# Substitutions in an antibody Fv designed against a PIN domain-containing protein

The target was a PIN domain-containing protein from Gammaproteobacteria, possibly a single domain of a longer chain. The site was mostly helical and mixed acidic side chains with hydrophobic ones.

Target sequence: MQQLLVSDANIVIDLEAGNLLELFFKLPYQFITPDILFEEELKAQHTHLLKLGLVLYTLNEESMIYAFELKQKNDPTSLNDLFCLSLARQERCSLLTGDRALRKVAGVEAVQTNGTIWILE

Starting Fv: VH: EVKLVESGGGLVQPGGSLKLSCAASGIDLDDYMMSWVRQTPEKRLEWVAYIRSYNGKKYYPDTVKGRFTISRDNAKNSLYLQMSSLRSEDTAMYYCARSTFSVKSLFGMHVWGAGTTVTVSS VL: DIQMTQSPSSLSASLGGKVTITCKASQDVLNLLAWYQHKPGKGPRLLIQYGGKPGPDIPSRFTGSGSGRDYSFSISNLEPEDIAIYYCLQLLRGGTFGGGTQLEIK

Predicted structure:
């Protein structure tokens, strides 16, 4: 099953507001996100995502360092976004994001990205 | 109010074992990265263990790796440090601390206990 | 392992004055450096985190700066409650505290 990394809490928020969240998790992909992003952005309001099939992954030490190195070069981009990019690199999967700045950094780092419109088509 | 209370310190001979406890109130320990930090008699602070939320991965510096084990019991909302093969250099005040990757910060041990003393002496 | 060299080991300064403490890492720590205050009988208190950002409820007279391997921490308008030991901490690879600085006010 192809892995897609959910990088943006706004994707989840938008899908829930549109009553599409359960259909999203029935798509033929394994949706993953960093454990530290889940704790910081999703846990307080969205713990049910784990029951729907969201899988938490842990960045290894080298992937953490890579994200911090990217932060030095890309100061406007949030650390949580760079953790997502780094985990996508670690796991060799595509990054699901609508954020133009993150897609640009991912392009420089040769990490594939997809938007939310793409996945719902 | 979040509160962390350490216990289980005491006097032990070199080569001995001791288990420290940290009882938490006001938070669910499973939701947070938790750490043990010690202060030596020379007033140096040393990280000695942490445990990640969710997956429970454990991390140790080389100075204690293989001798100390961090763990938690979610039913008792308690964190533990099992210490074995104790040496005189392990003599210290031991603190438990809540670590957070909170919004815009990866790196705060914001909540600490008052500590429990371990003395390793023959 | 990353080594942290904290200087000086002790300081004496006057009320209302300013002091500066430095930490040098053996390698670039990518701004993953924090500053703690420690007083007897209490757990350490986080003052400055991540590239100089103050912790919760920290007075503005506590400041931090630096990058790469070299970091500074300053206390301005010294008050009697500032008597403590101060530590830096790097968090890039595990965690390493500096050796500490005892601040005294004369």
């Amino acid at each position: 099953m192809q892995q897609l990394l959910v990088s943006d809490a706004n994707i989840v928020i938008d899908l829930e507001a549109g009553n599409l969240l359960e259909l999203f998790f029935k798509l033929p992909y394994q949706f993953i996100t960093p454990d530290i992003l889940f704790e910081e952005e999703l846990k307080a309001q969205h713990t049910h995502l784990l029951k729907l099939g969201l899988v938490l992954y842990t960045l290894n030490e080298e992937s953490m360092i890579y994200a911090f190195e990217l932060k030095q070069k890309n100061d406007p981009t949030s650390l949580n976004d760079l953790f997502c990019l780094s985990l996508a690199r670690q796991e060799r999967c595509s990054l699901l994001t609508g954020d133009r700045a993150l897609r640009k950094v991912a392009g420089v780092e040769a990490v594939q990205t997809n938007g939310t419109i793409w996945i719902l088509e | 109010e979040v509160k962390l209370v350490e216990s289980g310190g005491g006097l032990v001979q070199p080569g001995g074992s001791l288990k420290l406890s940290c009882a938490a109130s006001g938070i669910d320990l499973d939701d947070y990265m938790m750490s043990w930090v010690r202060q030596t008699p020379e007033k140096r602070l040393e990280w000695v263990a942490y445990i990640r939320s969710y997956n429970g991965k454990k991390y140790y510096p080389d100075t204690v790796k293989g001798r100390f084990t961090i763990s938690r019991d979610n039913a008792k909302n308690s964190l533990y440090l099992q210490m074995s093969s104790l040496r005189s250099e392990d003599t210290a005040m031991y603190y438990c601390a809540r670590s957070t990757f909170s919004v815009k910060s990866l790196f705060g041990m914001h909540v600490w206990g008052a500590g429990t003393t371990v003395t390793v002496s023959s | 392992d990353i080594q942290m060299t904290q200087s000086p080991s002790s300081l004496s300064a006057s009320l209302g004055g300013k002091v500066t403490i430095t930490c040098k890492a053996s390698q670039d720590v990518l701004n993953l450096l924090a500053w703690y205050q420690h007083k007897p009988g209490k757990g350490p208190r986080l003052l400055i985190q991540y590239g100089g950002k103050p912790g919760p409820d920290i007075p503005s007279r506590f400041t931090g700066s630096g990058s790469g391997r070299d970091y500074s921490f300053s206390i301005s308008n010294l008050e009697p409650e500032d008597i403590a030991i101060y530590y830096c901490l790097q968090l890039l690879r595990g965690g390493t505290f500096g050796g500490g600085t005892q601040l005294e006010i004369k």

All structures and binding effects described here were inferred by computation, and none was observed experimentally. Numbering is sequential along each chain, with binder residues labelled VH or VL. Each variant was built on and compared with the best design so far, called the reference.

## 1. VH Asn55Thr

The predicted verdict on VH Asn55Thr was beneficial. The starting Fv could not be placed reliably on the target, whereas this variant adopted a defined pose. Its new CDR-H2 threonine lay against target Asp35 and Leu56 and formed a hydrogen bond with target Thr58. Threonine carries both a methyl and a hydroxyl group, which plausibly suited this partly nonpolar, partly polar patch. The variant became the reference.

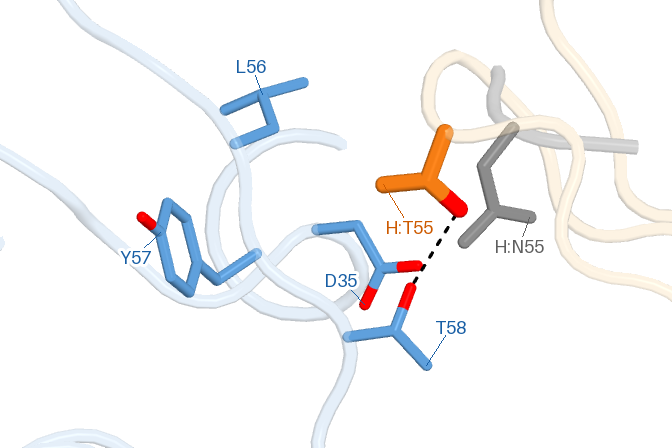
VH Asn55Thr beside target Asp35, Leu56, Tyr57 and Thr58, with the old side chain gray, the new one orange and target residues blue. Each close-up shows one of several predicted models, with close polar atoms joined by dashes; the text follows the consensus of the predictions, so the two can differ.

## 2. VH Lys58Thr

Incorporating VH Lys58Thr was predicted to leave affinity essentially unchanged. Neither side chain at this CDR-H2 position engaged the target consistently. Elsewhere, VH Val103 gained a contact with target Glu40, to no evident advantage. The reference was retained.

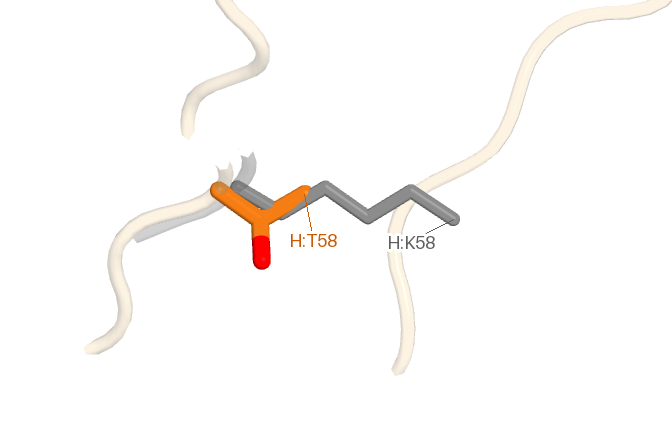
VH Lys58Thr, with no target residue near enough to be drawn.

## 3. VH Ser53Arg

Modelled binding after VH Ser53Arg was worse than that of the reference. The CDR-H2 serine had only grazed target Asp35 and Glu39, and with arginine no reliable pose emerged. Although a positive charge might seem suited to these acidic neighbours, the long side chain may have lacked room. The serine was kept.

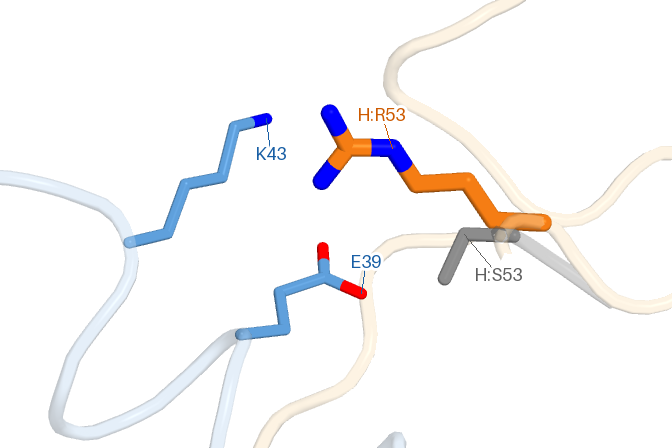
VH Ser53Arg near target Glu39 and Lys43.

## 4. VL Leu32Phe

The VL Leu32Phe variant was predicted to be strongly detrimental. The CDR-L1 leucine had rested against target Phe68, but the variant had no dependable placement. Two aromatic rings can pack well together, so the difficulty was probably the size or rigidity of the new ring. The substitution was discarded.

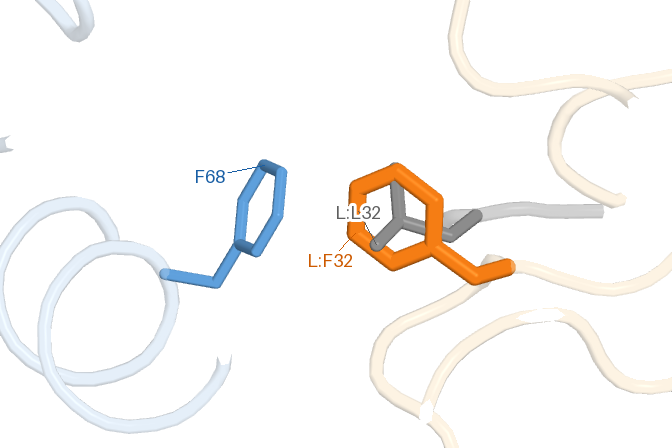
VL Leu32Phe beside target Phe68.

## 5. VH Asp31Glu

Introducing VH Asp31Glu did not appreciably alter predicted affinity. The CDR-H1 aspartate had packed against target Lys43 and shared a backbone hydrogen bond with it. Glutamate lost the packing but preserved the bond, suggesting that the backbone interaction mattered more than side-chain length. The reference stayed the same.

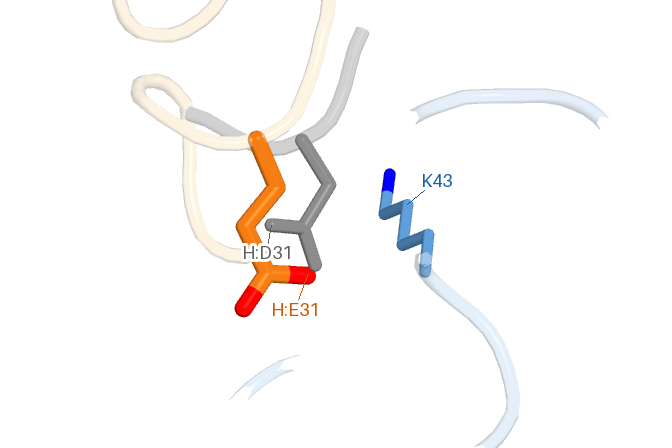
VH Asp31Glu beside target Lys43.

## 6. VL Arg93Tyr

With VL Arg93Tyr, computed binding fell below that of the reference. The CDR-L3 arginine had packed against target Glu61 and Ile65 and formed a salt bridge with the glutamate. Tyrosine retained only the isoleucine contact, while VL Leu92 gained one with target Phe68. The lost charge pair probably outweighed that extra packing, and arginine was kept.

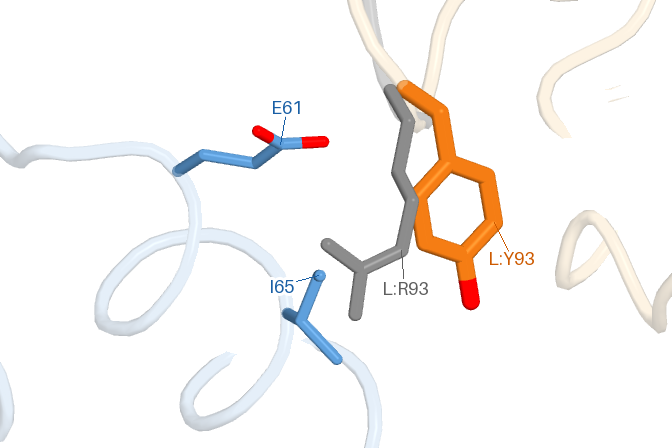
VL Arg93Tyr with target Glu61 and Ile65.

## 7. VH Arg52Met

The prediction for VH Arg52Met was strongly unfavorable. This CDR-H2 arginine had formed a salt bridge with target Asp35, and with methionine the Fv no longer had a well-defined position. Methionine is long and flexible but uncharged, which suggested that length could not replace the ionic interaction. The variant was set aside.

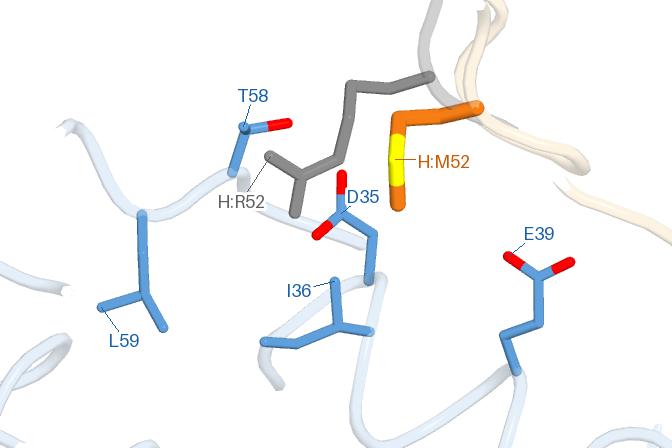
VH Arg52Met among target Asp35, Ile36, Glu39, Thr58 and Leu59.

## 8. VH Tyr59Asn

Incorporating VH Tyr59Asn was expected to make little difference to affinity. The CDR-H2 tyrosine had merely brushed target Thr58 and Leu59, and asparagine made no persistent contact. The ring therefore appeared to contribute little to this interface. The reference was unchanged.

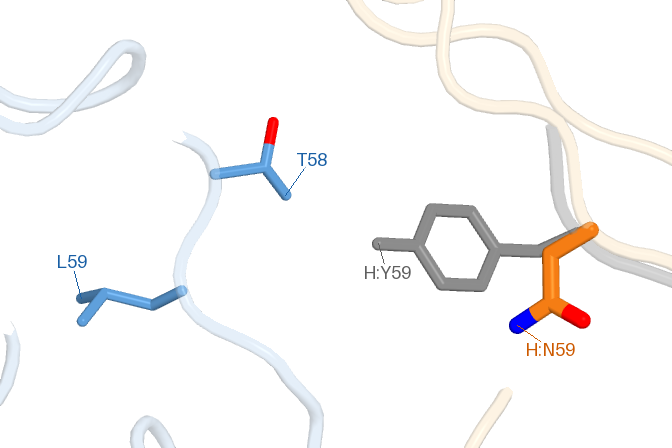
VH Tyr59Asn near target Thr58 and Leu59.

## 9. VH Asp31Tyr and VH Ser53His

Predicted binding after VH Asp31Tyr and VH Ser53His was far worse than that of the reference. The aspartate had engaged target Lys43 through packing and a backbone hydrogen bond, and the serine had lightly touched target Asp35 and Glu39. The variant could not be positioned with confidence. Both substitutions added rings and may have crowded the interface, but their effects could not be separated. Neither was kept.

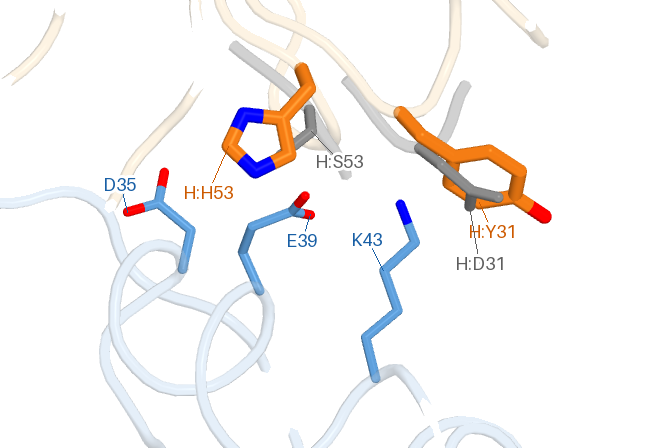
VH Asp31Tyr and VH Ser53His with target Asp35, Glu39 and Lys43.

## 10. VL Leu92Phe

For VL Leu92Phe, the computed effect was strongly detrimental. The CDR-L3 leucine had packed against target Ile65, and phenylalanine left the pose unresolved. As at VL position 32, a branched aliphatic side chain seemed to fit where a larger, flat one did not. Leucine was retained.

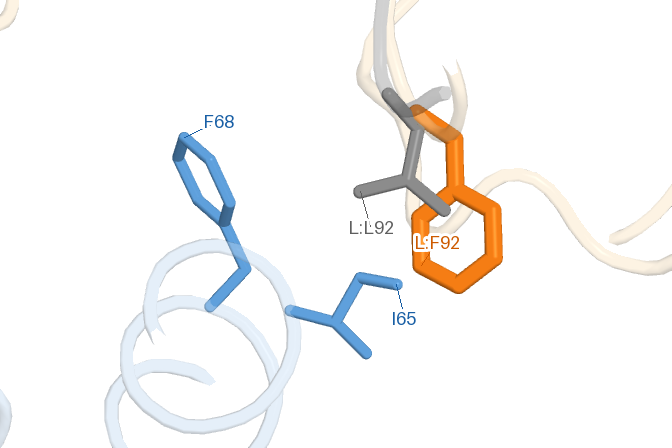
VL Leu92Phe near target Ile65 and Phe68.

## 11. VH Phe101Leu

Introducing VH Phe101Leu was predicted to boost affinity greatly. The CDR-H3 phenylalanine had contacted only target Ile36, whereas leucine also reached target Asp35 and Glu39.

Other contacts of the loop shifted too. VH Val103 exchanged target Leu79 for target Phe68 and Phe83, VH Phe107 gained packing against target Ile36, and VH Lys104 lost a backbone hydrogen bond to target Glu40. The smaller side chain may have let the loop settle more closely onto the hydrophobic surface. This variant became the reference.

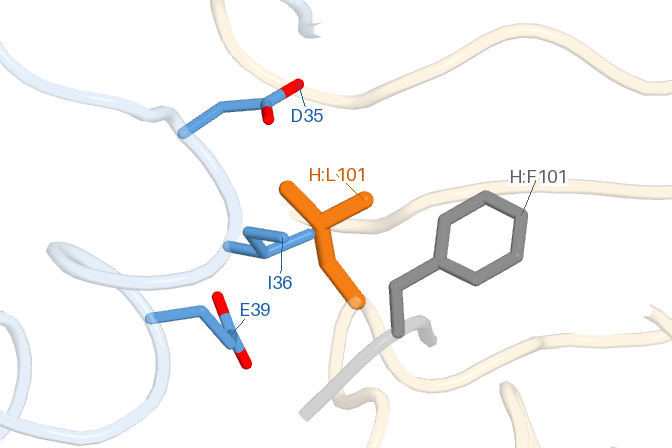
VH Phe101Leu with target Asp35, Ile36 and Glu39, the old binder superimposed on the new pose.

## 12. VH Tyr59Gly and VL Arg93Lys

With VH Tyr59Gly and VL Arg93Lys, modelled binding was far weaker than that of the reference. Glycine lost the tyrosine's marginal contact with target Glu61. Lysine still lay against target Glu61 and Ile65 but lacked arginine's salt bridges to target Glu61 and Glu62. VH Val103 also returned from target Phe68 to target Leu79.

Lysine may have failed to reproduce arginine's pairing geometry, and glycine may have loosened CDR-H2, but neither substitution was tested alone. Both were discarded.

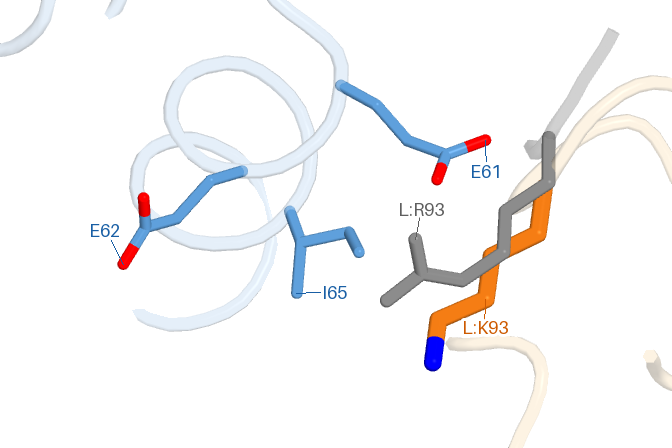
VL Arg93Lys with target Glu61, Glu62 and Ile65.

## 13. VH Asp31Glu

VH Asp31Glu was assessed again on the updated reference and was predicted to be inconsequential. Aspartate and glutamate both supported the backbone hydrogen bond to target Lys43, consistent with either acid serving at this position. Aspartate remained in place.

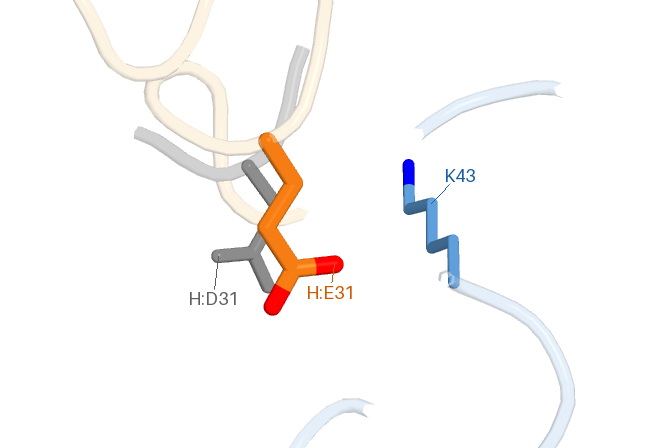
VH Asp31Glu next to target Lys43.

## 14. VH Lys58Thr and VL Leu30Phe

Incorporating VH Lys58Thr and VL Leu30Phe raised predicted affinity. VH position 58 still made no consistent target contact. In CDR-L1, leucine had touched only target Phe68, whereas phenylalanine extended across target Ile65, Phe68, Glu69 and Gln72. VL Arg93 lost its packing against target Ile65.

Because VH Lys58Thr alone had been neutral on an earlier reference, the gain probably came from the ring covering more of this helix face. Both substitutions were carried into the new reference.

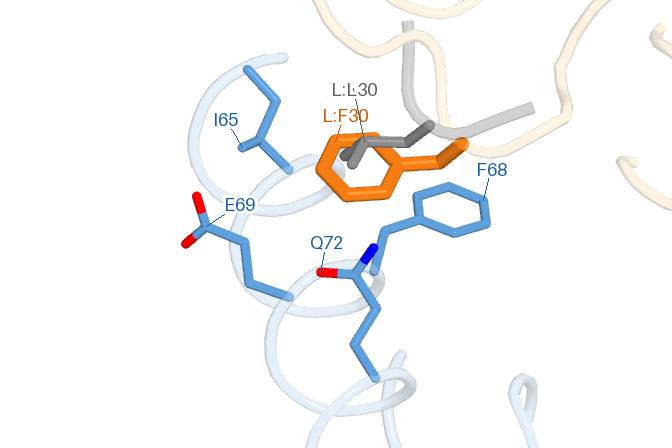
VL Leu30Phe with target Ile65, Phe68, Glu69 and Gln72.

## 15. VH Asp31Glu and VL Gly55Gln

Computed binding after VH Asp31Glu and VL Gly55Gln was worse than that of the reference. The backbone hydrogen bond from VH position 31 to target Lys43 persisted, and neither residue at VL position 55, in CDR-L2, engaged the target steadily. However, VL Tyr50 lost its contact with target Phe68.

VH Asp31Glu had twice been neutral alone, making the glutamine the likelier cause. Its own contacts offered no explanation, although replacing glycine may have altered the loop's backbone. Neither substitution was adopted.

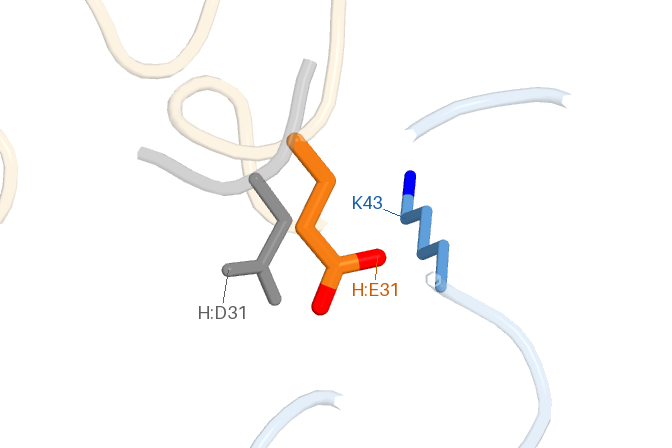
VH Asp31Glu shown with target Lys43.

## 16. VH Arg52Thr

The predicted verdict on VH Arg52Thr was strongly detrimental. Arginine had paired with target Asp35 and lain against target Thr58, and threonine yielded no trustworthy pose. Both a long and a short neutral replacement had now given this result, supporting the inference that the salt bridge anchored CDR-H2. The reference was retained.

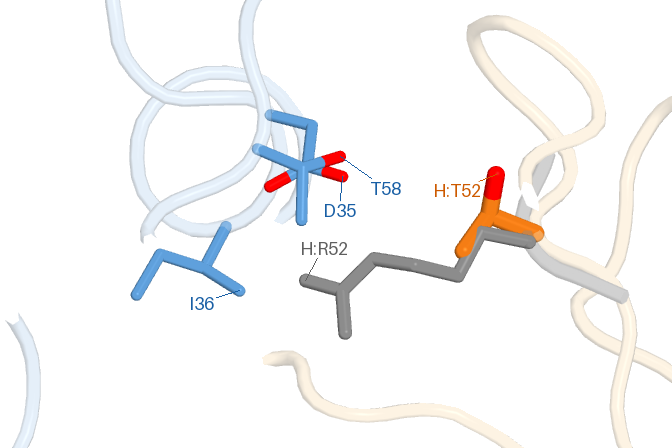
VH Arg52Thr with target Asp35, Ile36 and Thr58, the variant superimposed on the earlier design's pose.

## Final design and target preferences

The best design was variant 14, carrying VH Asn55Thr, VH Lys58Thr, VH Phe101Leu and VL Leu30Phe. It had a confidently modelled interface and was predicted to bind far better than the starting Fv.

Final Fv: VH: EVKLVESGGGLVQPGGSLKLSCAASGIDLDDYMMSWVRQTPEKRLEWVAYIRSYTGKTYYPDTVKGRFTISRDNAKNSLYLQMSSLRSEDTAMYYCARSTLSVKSLFGMHVWGAGTTVTVSS VL: DIQMTQSPSSLSASLGGKVTITCKASQDVFNLLAWYQHKPGKGPRLLIQYGGKPGPDIPSRFTGSGSGRDYSFSISNLEPEDIAIYYCLQLLRGGTFGGGTQLEIK

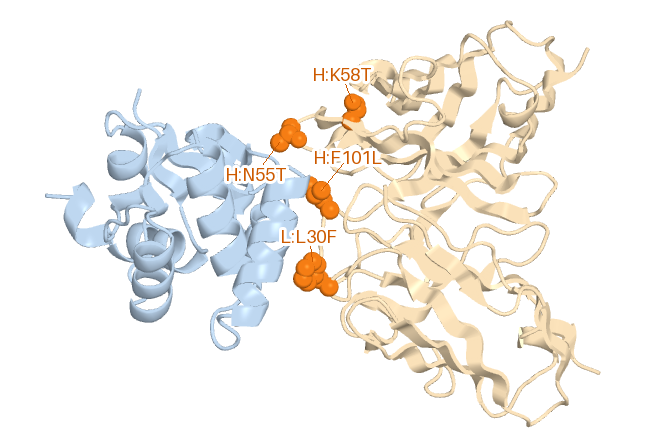
The final complex, with the target pale blue, the binder pale orange and side chains that differ from the start shown as orange spheres.

The predictions favored arginines at VH 52 and VL 93, paired with target Asp35 and Glu61 respectively. VH Lys104 added a salt bridge to target Glu40, and VH Tyr54 packed against target Phe38, Lys43, Leu50 and Leu56, although neither binder position was varied.

Around these contacts, the preferred side chains were a small, hydrogen-bonding threonine at VH 55, a leucine at VH 101 against target Ile36, and an aromatic ring at VL 30 along the helix bearing target Phe68. VH 31 accepted either acid, and VH 58 and VH 59 tolerated the small polar replacements tested singly.

The predictions argued against replacing either arginine, placing a bulky residue at VH 53 and, less certainly, replacing VL Gly55. They also disfavored adding hydrophobic bulk indiscriminately: phenylalanine appeared to suit VL 30, but leucine was preferred at VL 32, VL 92 and VH 101.